# Substitutions in a minibinder against glutamyl-tRNA amidotransferase

The target is bacterial glutamyl-tRNA amidotransferase.

Target sequence: MLQEKLSENFKEALKAGDTSKVETLRLLIASIKNKEIEKRGKGQESILSDDEVLELLMKESKKRKESFDIYAQNNRPELAEKEKIEIEIISKYLPEQISEQEVEKLVENAISKTNASTVKDMGKVMGEVMKDAKGKADSKLISDIIKKKLGI

Starting binder sequence: SRKYSKEELEEMMDEILDEIVEGGIWIDRIYRLLRELGAAIRNGSPEGLAEAQRLVAELRRLIAQQ

A model of the two together, with the target as the first chain:
Amino acid sequence: MLQEKLSENFKEALKAGDTSKVETLRLLIASIKNKEIEKRGKGQESILSDDEVLELLMKESKKRKESFDIYAQNNRPELAEKEKIEIEIISKYLPEQISEQEVEKLVENAISKTNASTVKDMGKVMGEVMKDAKGKADSKLISDIIKKKLGI
Amino acid sequence: SRKYSKEELEEMMDEILDEIVEGGIWIDRIYRLLRELGAAIRNGSPEGLAEAQRLVAELRRLIAQQ
Repeated sequence: MLQEKLSENFKEALKAGDTSKVETLRLLIASIKNKEIEKRGKGQESILSDDEVLELLMKESKKRKESFDIYAQNNRPELAEKEKIEIEIISKYLPEQISEQEVEKLVENAISKTNASTVKDMGKVMGEVMKDAKGKADSKLISDIIKKKLGI
Repeated sequence: SRKYSKEELEEMMDEILDEIVEGGIWIDRIYRLLRELGAAIRNGSPEGLAEAQRLVAELRRLIAQQ
């Protein structure tokens, strides 16, 4: 399970003194635990599925990519490099990412399969796209492409 | 109170890590003490292992307070 892999790698990194990996994995594990607490408070099963963990990892990677862009734009290369290292650490747990062109193909196929035509169909199209794209592309990118294809 | 070997302190660190991960006990002070414990064990000198032993006791005390 992905969560168990993260925990085991965190322990190994701590013993090895790999400060960047320890810092990154600690925050990922904490994010997972916070989500488990939230689910338990709702009476749901608290253990996250691998898909739920992938979604958290994608969010954490996106935050760091945004920070990297800010630091690079503001001539803060040491801070940008720190973000880049953390992005690389997170990427080891993600599936191979797909291009925007591949996302467009998945969206077109999903629209056709669901016979989507209006904003009311957004959720149906997104659900179909995510069958193949979960953990492989930014959810905002997917939603933007769906809106574009539906003329919204 | 007896002095623990490097191997015994490593096992205690593993036990503490399991408690923190399972319990979701992620606060900055615990994190800082864990890093210090890892460094003290890697040092491996008599002084380093004595420091590791103190850090194990402090970590256990903090975990019990959570």

Every structure and binding outcome described here is predicted by computation, and none is measured.

## Step 1: Asp14→Glu

Asp14, in the binder's first helix, forms a salt bridge with target Lys15. What happens when this acid becomes one carbon longer?

Result: The substitution is predicted to be tolerated, and the starting design remains the parent, the best design so far on which each step builds. Glu14 bridges to both target Lys11 and Lys15, but the extra pairing brings no evident gain.

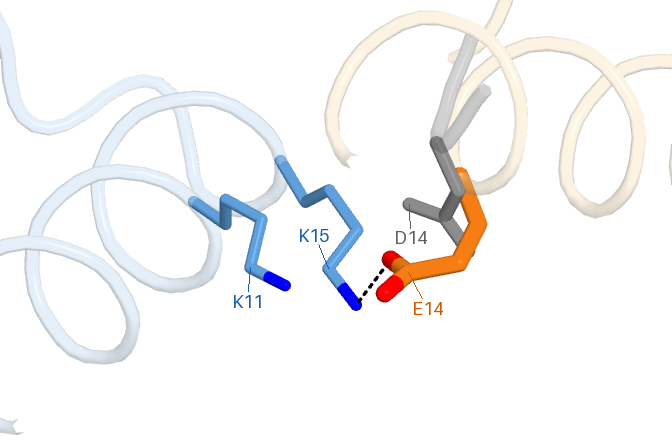
Asp14→Glu beside target Lys11 and Lys15, with the old side chain in gray, the new one in orange and target residues in blue. Each close-up shows one of several predicted models, with close polar atoms joined by dashes; the text counts only contacts that most of the models share.

## Step 2: Tyr31→Leu

Tyr31, in the binder's second helix, rests against target Val22 and Arg26. How does a smaller, nonaromatic hydrophobic residue fare here?

Result: The modelled interaction gets far weaker, so Tyr31 stays. No reliable bound arrangement emerges. This particular parent may depend on the reach of the tyrosine ring to settle against the target.

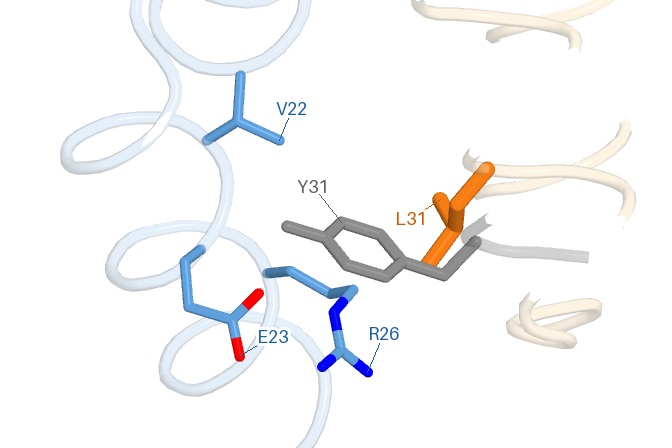
Tyr31→Leu with target Val22, Glu23 and Arg26.

## Step 3: Asp14→Lys

Binder Asp14 pairs its negative charge with target Lys15. What does reversing that charge do?

Result: Lysine is predicted to be severely damaging and is not kept. The binder cannot be placed with confidence, probably because a salt bridge gives way to repulsion near target Lys11 and Lys15. Since glutamate is tolerated, charge seems to matter more here than exact length.

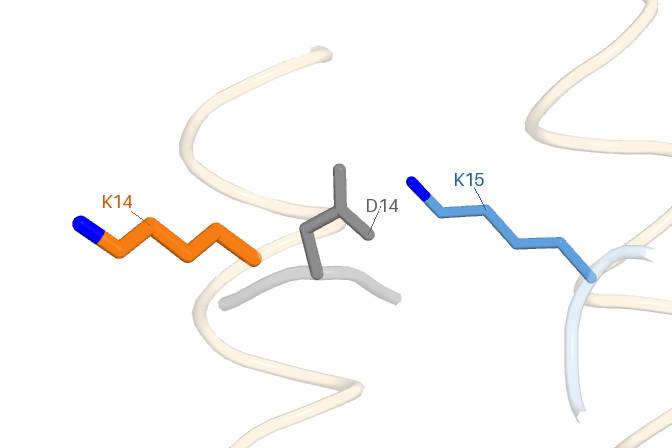
Asp14→Lys next to target Lys15.

## Step 4: Trp26→Asp

From the loop between the binder's helices, Trp26 lies against target Phe10, Arg26, Ile29 and Ala30. What follows when a small acid replaces it?

Result: The modelled interaction becomes much weaker, and the parent is unchanged. The variant has no dependable docked position. Aspartate could in principle pair with target Arg26, but the patch is largely nonpolar and probably needs a broad hydrophobic side chain to cover it.

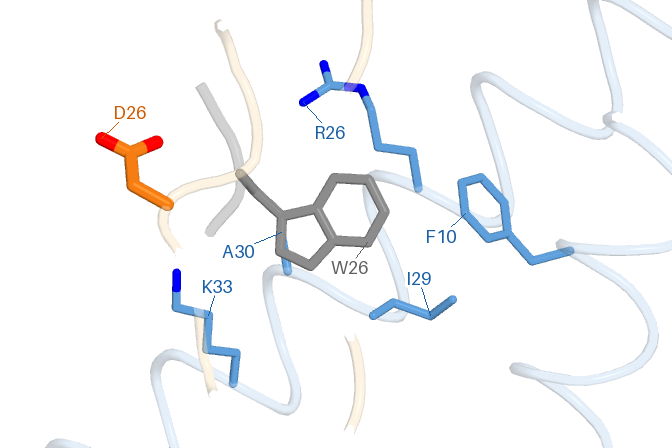
Trp26→Asp among target Phe10, Arg26, Ile29, Ala30 and Lys33.

## Step 5: Arg42→His

Arg42, in the binder's second helix, hydrogen-bonds to the backbone of target Leu14 and Lys15 and touches Ala16. Can histidine do the same job?

Result: This substitution is predicted to be damaging, so Arg42 stays. The complex is too uncertain for new contacts to be read. Histidine can donate a hydrogen bond, but it may be too short to reach the backbone carbonyls at the end of this target helix.

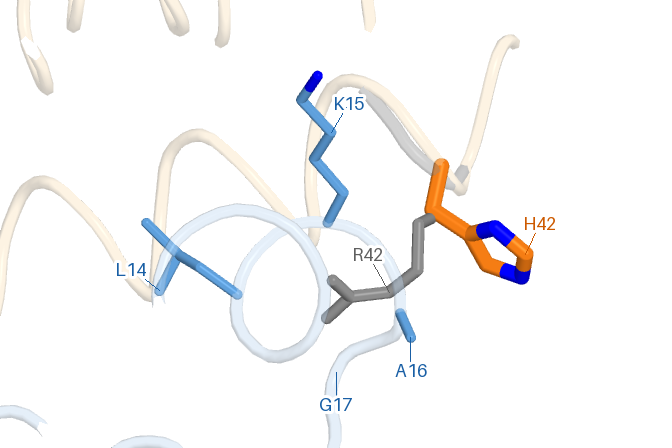
Arg42→His, laid onto the parent's pose, with target Leu14, Lys15, Ala16 and Gly17.

## Step 6: Arg42→Met

Methionine is long and flexible, like binder Arg42. Is that enough where the arginine meets the backbone of target Leu14 and Lys15?

Result: The modelled interaction gets weaker, and methionine is set aside. Again no trustworthy placement appears. Taken with histidine, this suggests that the position needs both reach and a hydrogen-bond donor, perhaps helped by a positive charge.

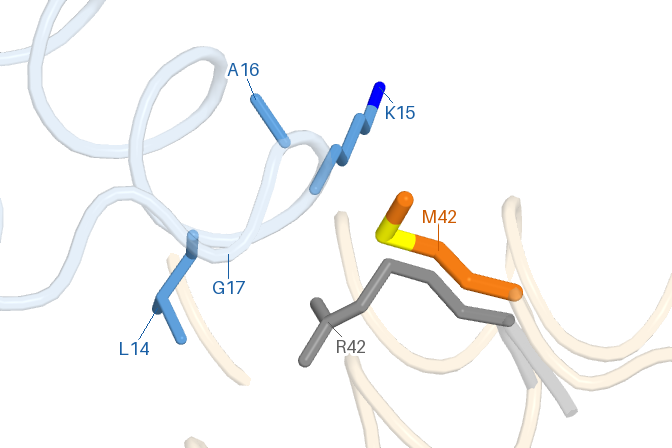
Arg42→Met near target Leu14, Lys15, Ala16 and Gly17.

## Step 7: Tyr31→Gln

Binder Tyr31 offers target Val22 and Arg26 a ring with a polar tip. What if a flexible polar side chain takes its place?

Result: Glutamine is predicted to be highly damaging and is dropped. The binder finds no well-defined position. A likely reason is that an amide is a poor replacement for nonpolar surface against valine and the hydrocarbon part of arginine.

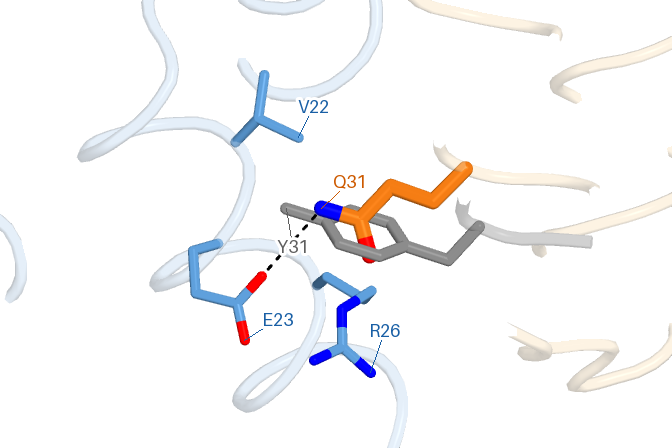
Tyr31→Gln with target Val22, Glu23 and Arg26.

## Step 8: Asp18→Arg

Asp18, one turn along the binder's first helix from Asp14, forms a salt bridge with target Lys11. How is a positive charge received here?

Result: The modelled interaction is far weaker, and Asp18 is retained. No convincing complex forms in the prediction. As at binder position 14, the likely cause is a like charge facing a target lysine.

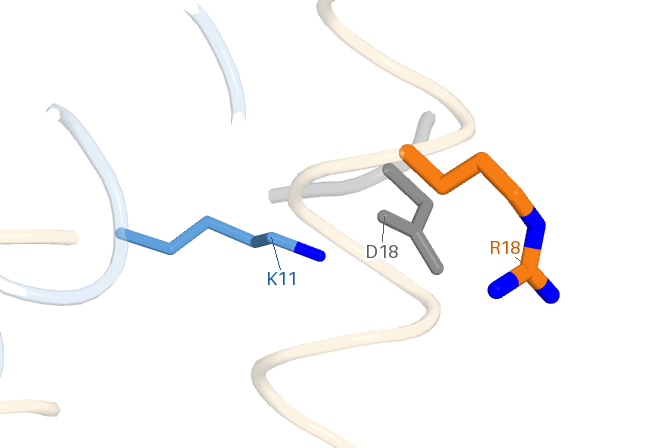
Asp18→Arg beside target Lys11.

## Step 9: Trp26→Phe

The double ring of binder Trp26 covers target Phe10, Arg26, Ile29 and Ala30. What does a single ring do in its place?

Result: Phenylalanine is predicted to be advantageous, and this variant becomes the parent. Binder Phe26 gives up target Ala30, keeps the other contacts and adds a backbone hydrogen bond to target Arg26. Binder Val21 also comes against target Phe10. The smaller ring may let the loop and its neighbors sit more closely while still covering the nonpolar patch.

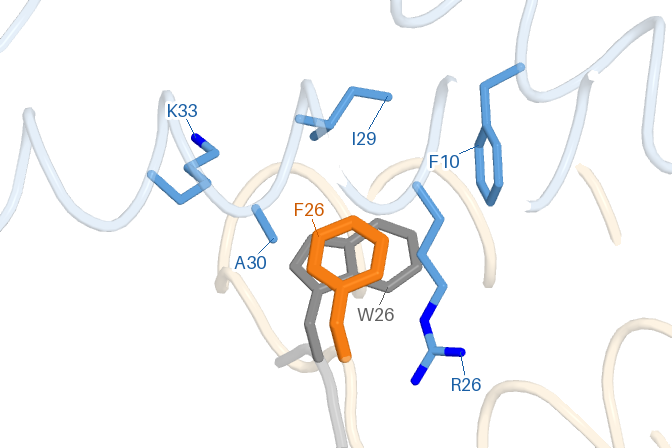
Trp26→Phe among target Phe10, Arg26, Ile29, Ala30 and Lys33.

## Step 10: Glu22→Asp

Glu22, in the binder's first helix, only grazes target Lys33. Does shortening the acid matter?

Result: The modelled interaction stays about the same, and the parent keeps Glu22. Asp22 makes a backbone hydrogen bond to target Lys33, which apparently adds little.

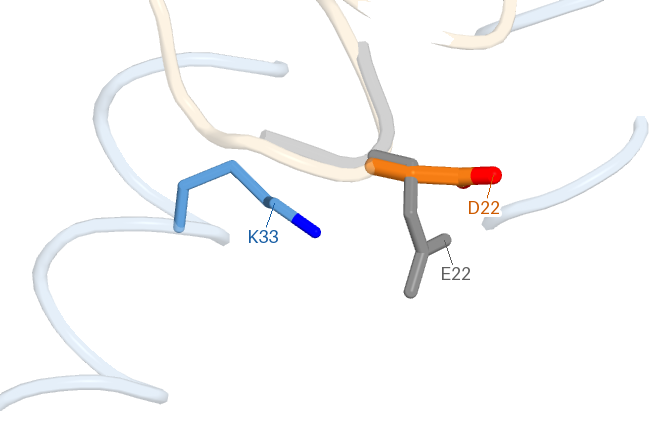
Glu22→Asp near target Lys33.

## Step 11: Asp28→Gln

Asp28, early in the binder's second helix, forms a salt bridge with target Arg26. What happens with a neutral amide instead?

Result: The change is predicted to be very damaging and is not carried forward. The bound position becomes uncertain. Glutamine can hydrogen-bond but lacks the charge, so the salt bridge is probably important, perhaps holding target Arg26 where binder residues 26 and 31 can lean on it.

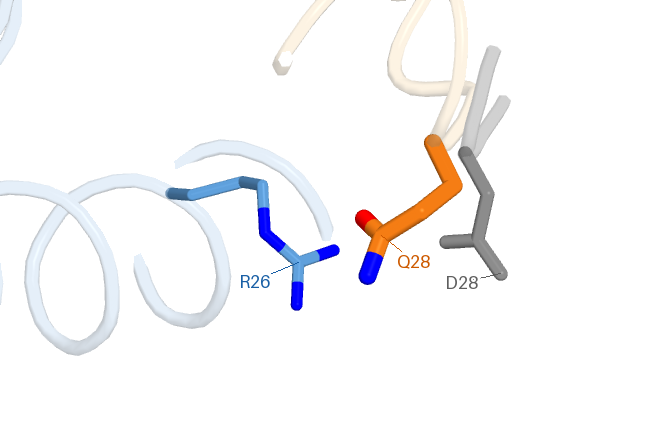
Asp28→Gln beside target Arg26.

## Step 12: Tyr31→Leu

Binder Tyr31 still contacts target Val22 and Arg26, and the parent now carries Phe26. How does leucine fare in this setting?

Result: The modelled interaction gets stronger, and Leu31 joins the parent. It rests on target Arg26, while binder Arg35 gains contact with target Leu14. That target leucine loses its contact with binder Met13 and its backbone hydrogen bond from binder Arg42.

The same substitution is predicted to be very damaging in step 2, and the two parents differ only at position 26. Phe26 may allow a shifted fit that suits the smaller leucine. A substitution's effect can depend on its neighbors.

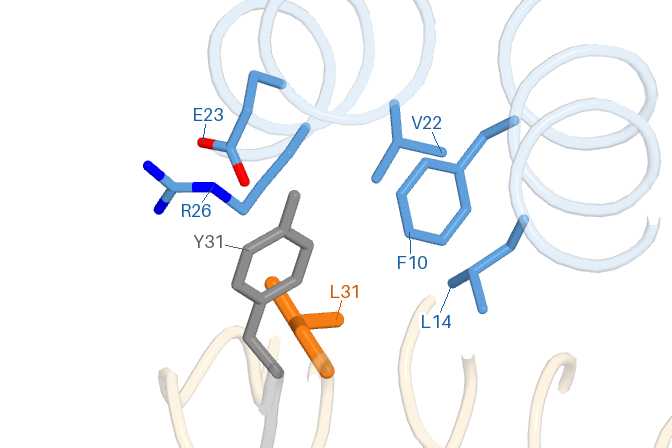
Tyr31→Leu with target Phe10, Leu14, Val22, Glu23 and Arg26.

## Step 13: Arg35→Met

Arg35, in the binder's second helix, now lies against target Leu14. What comes of using a long side chain without the charge?

Result: Methionine is predicted to be advantageous and is carried forward. Met35 touches target Leu14 and Gly17, and binder Leu31 extends its contacts to target Phe10 and Leu14. An uncharged chain probably suits this nonpolar surface better, allowing a more continuous hydrophobic cluster.

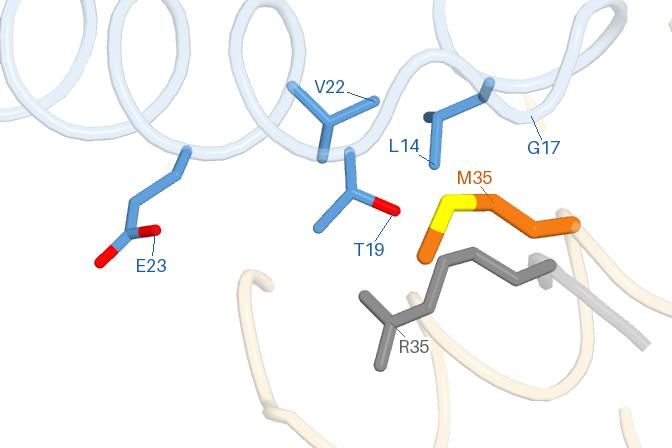
Arg35→Met with target Leu14, Gly17, Thr19, Val22 and Glu23.

## Step 14: Leu34→Ala

Leu34, also in the binder's second helix, contacts target Leu14. What happens when it is trimmed to a methyl group?

Result: Alanine is predicted to be tolerated, though the parent keeps Leu34. Ala34 hardly reaches target Leu14. Binder Leu17, Leu31 and Met35 may already cover that residue well enough.

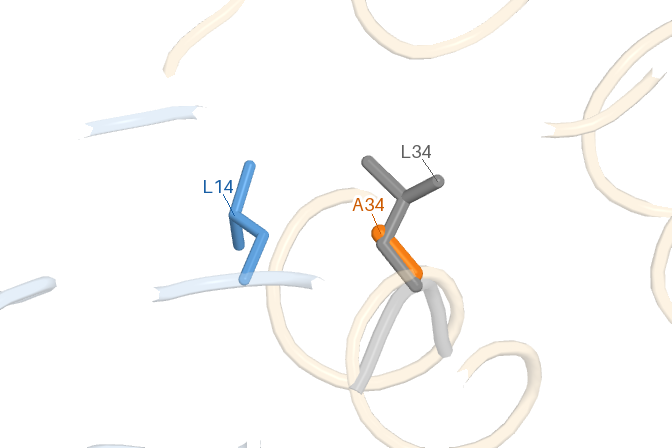
Leu34→Ala beside target Leu14.

## Step 15: Phe26→Trp

Binder Phe26 sits against target Phe10, Arg26 and Ile29. With Leu31 and Met35 in the parent, what does restoring tryptophan do?

Result: The modelled interaction weakens, so Phe26 stays. Trp26 touches target Ile29 and Lys33 but leaves Phe10 and Arg26, and binder Val21 also loses target Phe10. The larger ring seems to fit the patch less well, in agreement with step 9.

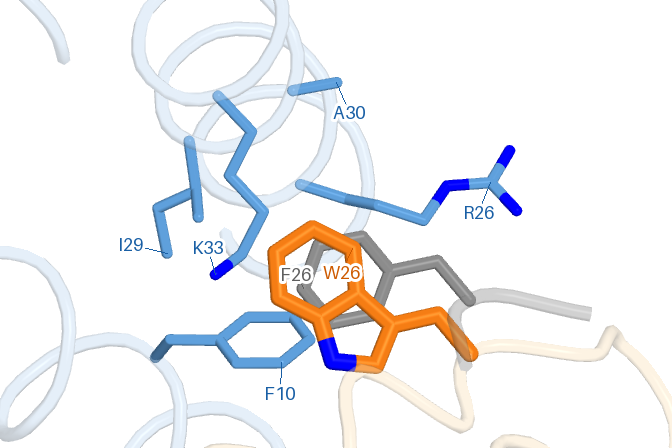
Phe26→Trp among target Phe10, Arg26, Ile29, Ala30 and Lys33.

## Step 16: Leu31→Phe

Binder Leu31 contacts target Phe10, Leu14 and Arg26. How does an aromatic hydrophobic residue compare?

Result: Phenylalanine is predicted to be strongly damaging, and Leu31 remains. Phe31 keeps target Phe10 and Arg26 but loses Leu14. Binder Met35 trades target Leu14 for Val22, binder Phe26 loses target Arg26, and binder Val21 loses target Lys11. In this parent, the rigid ring appears to push neighboring contacts out of place.

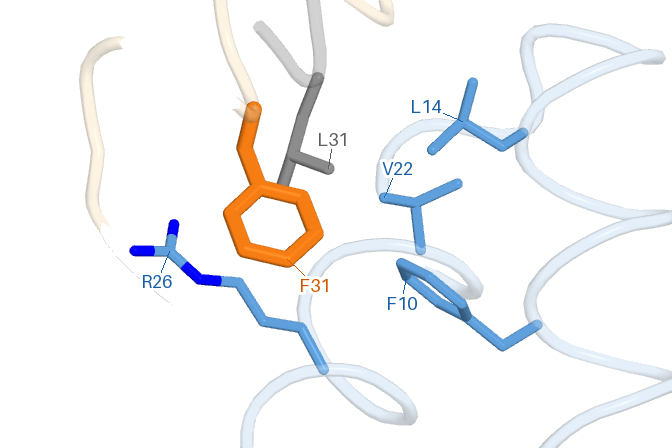
Leu31→Phe with target Phe10, Leu14, Val22 and Arg26.

## Step 17: Ile27→Met

Ile27, in the binder's loop, makes no consistent contact with the target. Does an unbranched side chain change anything?

Result: The modelled interaction is essentially unchanged, and Ile27 is kept. Met27 has no lasting target contact either, which probably explains the lack of effect.

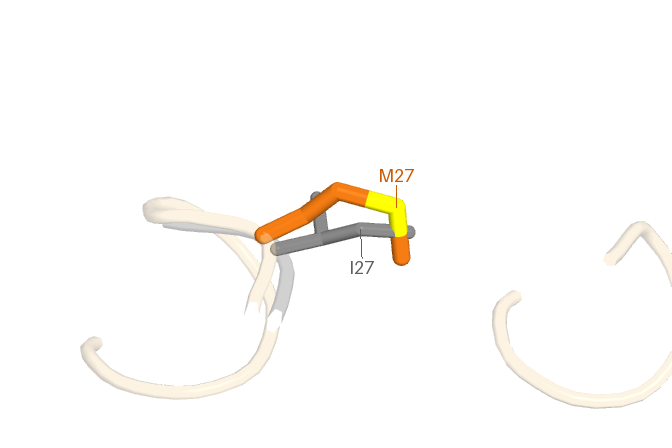
Ile27→Met, with no target residue close enough to be drawn.

## Step 18: Glu22→Arg

Binder Glu22 makes only glancing contact with target Lys33. What does a charge reversal do at this position?

Result: Arginine is predicted to be tolerated, and the parent stays as it is. Arg22 likewise just brushes target Lys33. Unlike binder Asp14 and Asp18, Glu22 has no salt bridge to lose, which may be why its charge matters so little.

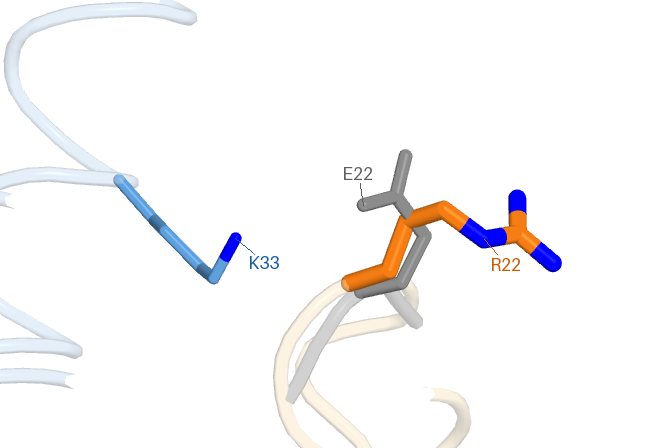
Glu22→Arg near target Lys33.

## The design with Trp26→Phe, Tyr31→Leu and Arg35→Met

The best design overall comes from step 13 and carries these three substitutions. Its modelled interaction is far stronger than that of the starting design, and its interface is predicted with confidence.

Final binder sequence: SRKYSKEELEEMMDEILDEIVEGGIFIDRILRLLMELGAAIRNGSPEGLAEAQRLVAELRRLIAQQ

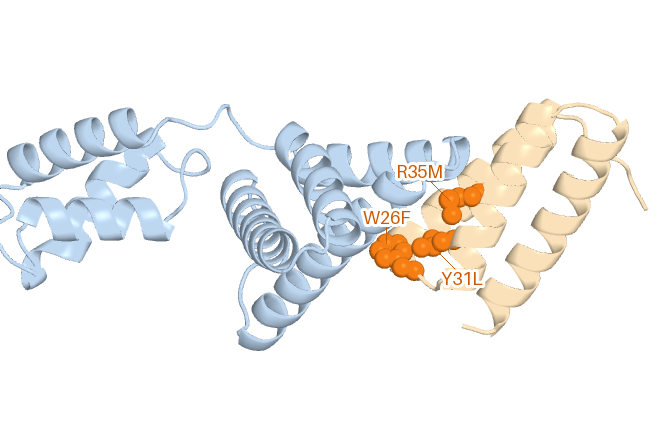
The whole final complex, with the target in pale blue, the binder in pale orange and the side chains that differ from the start as orange spheres.

## What this target wants from a binder

The predictions favor a hydrophobic center fitted to target Phe10, Leu14, Ile29 and the stem of Arg26. The binder supplies it through Phe26, Leu31 and Met35, alongside Leu17 and Val21, which are not varied here. Fit appears to count for more than bulk. Binder position 26 does better with phenylalanine than with tryptophan, position 31 prefers leucine to an aromatic ring once Phe26 is present, and position 35 prefers methionine to arginine.

Around that center, the predictions favor binder acids facing the target's basic residues: aspartate or glutamate at 14 for target Lys15, Asp18 for target Lys11, and Asp28 for target Arg26. At binder position 42 they favor arginine, which reaches the backbone of target Lys15, over histidine or methionine.

The predictions argue against a positive charge at binder position 14 or 18, a neutral amide at 28 or 31, a small acid at 26, and pairing Leu31 with Trp26. Binder positions 22, 27 and 34 tolerate the substitutions tried and appear to offer the most room for variation.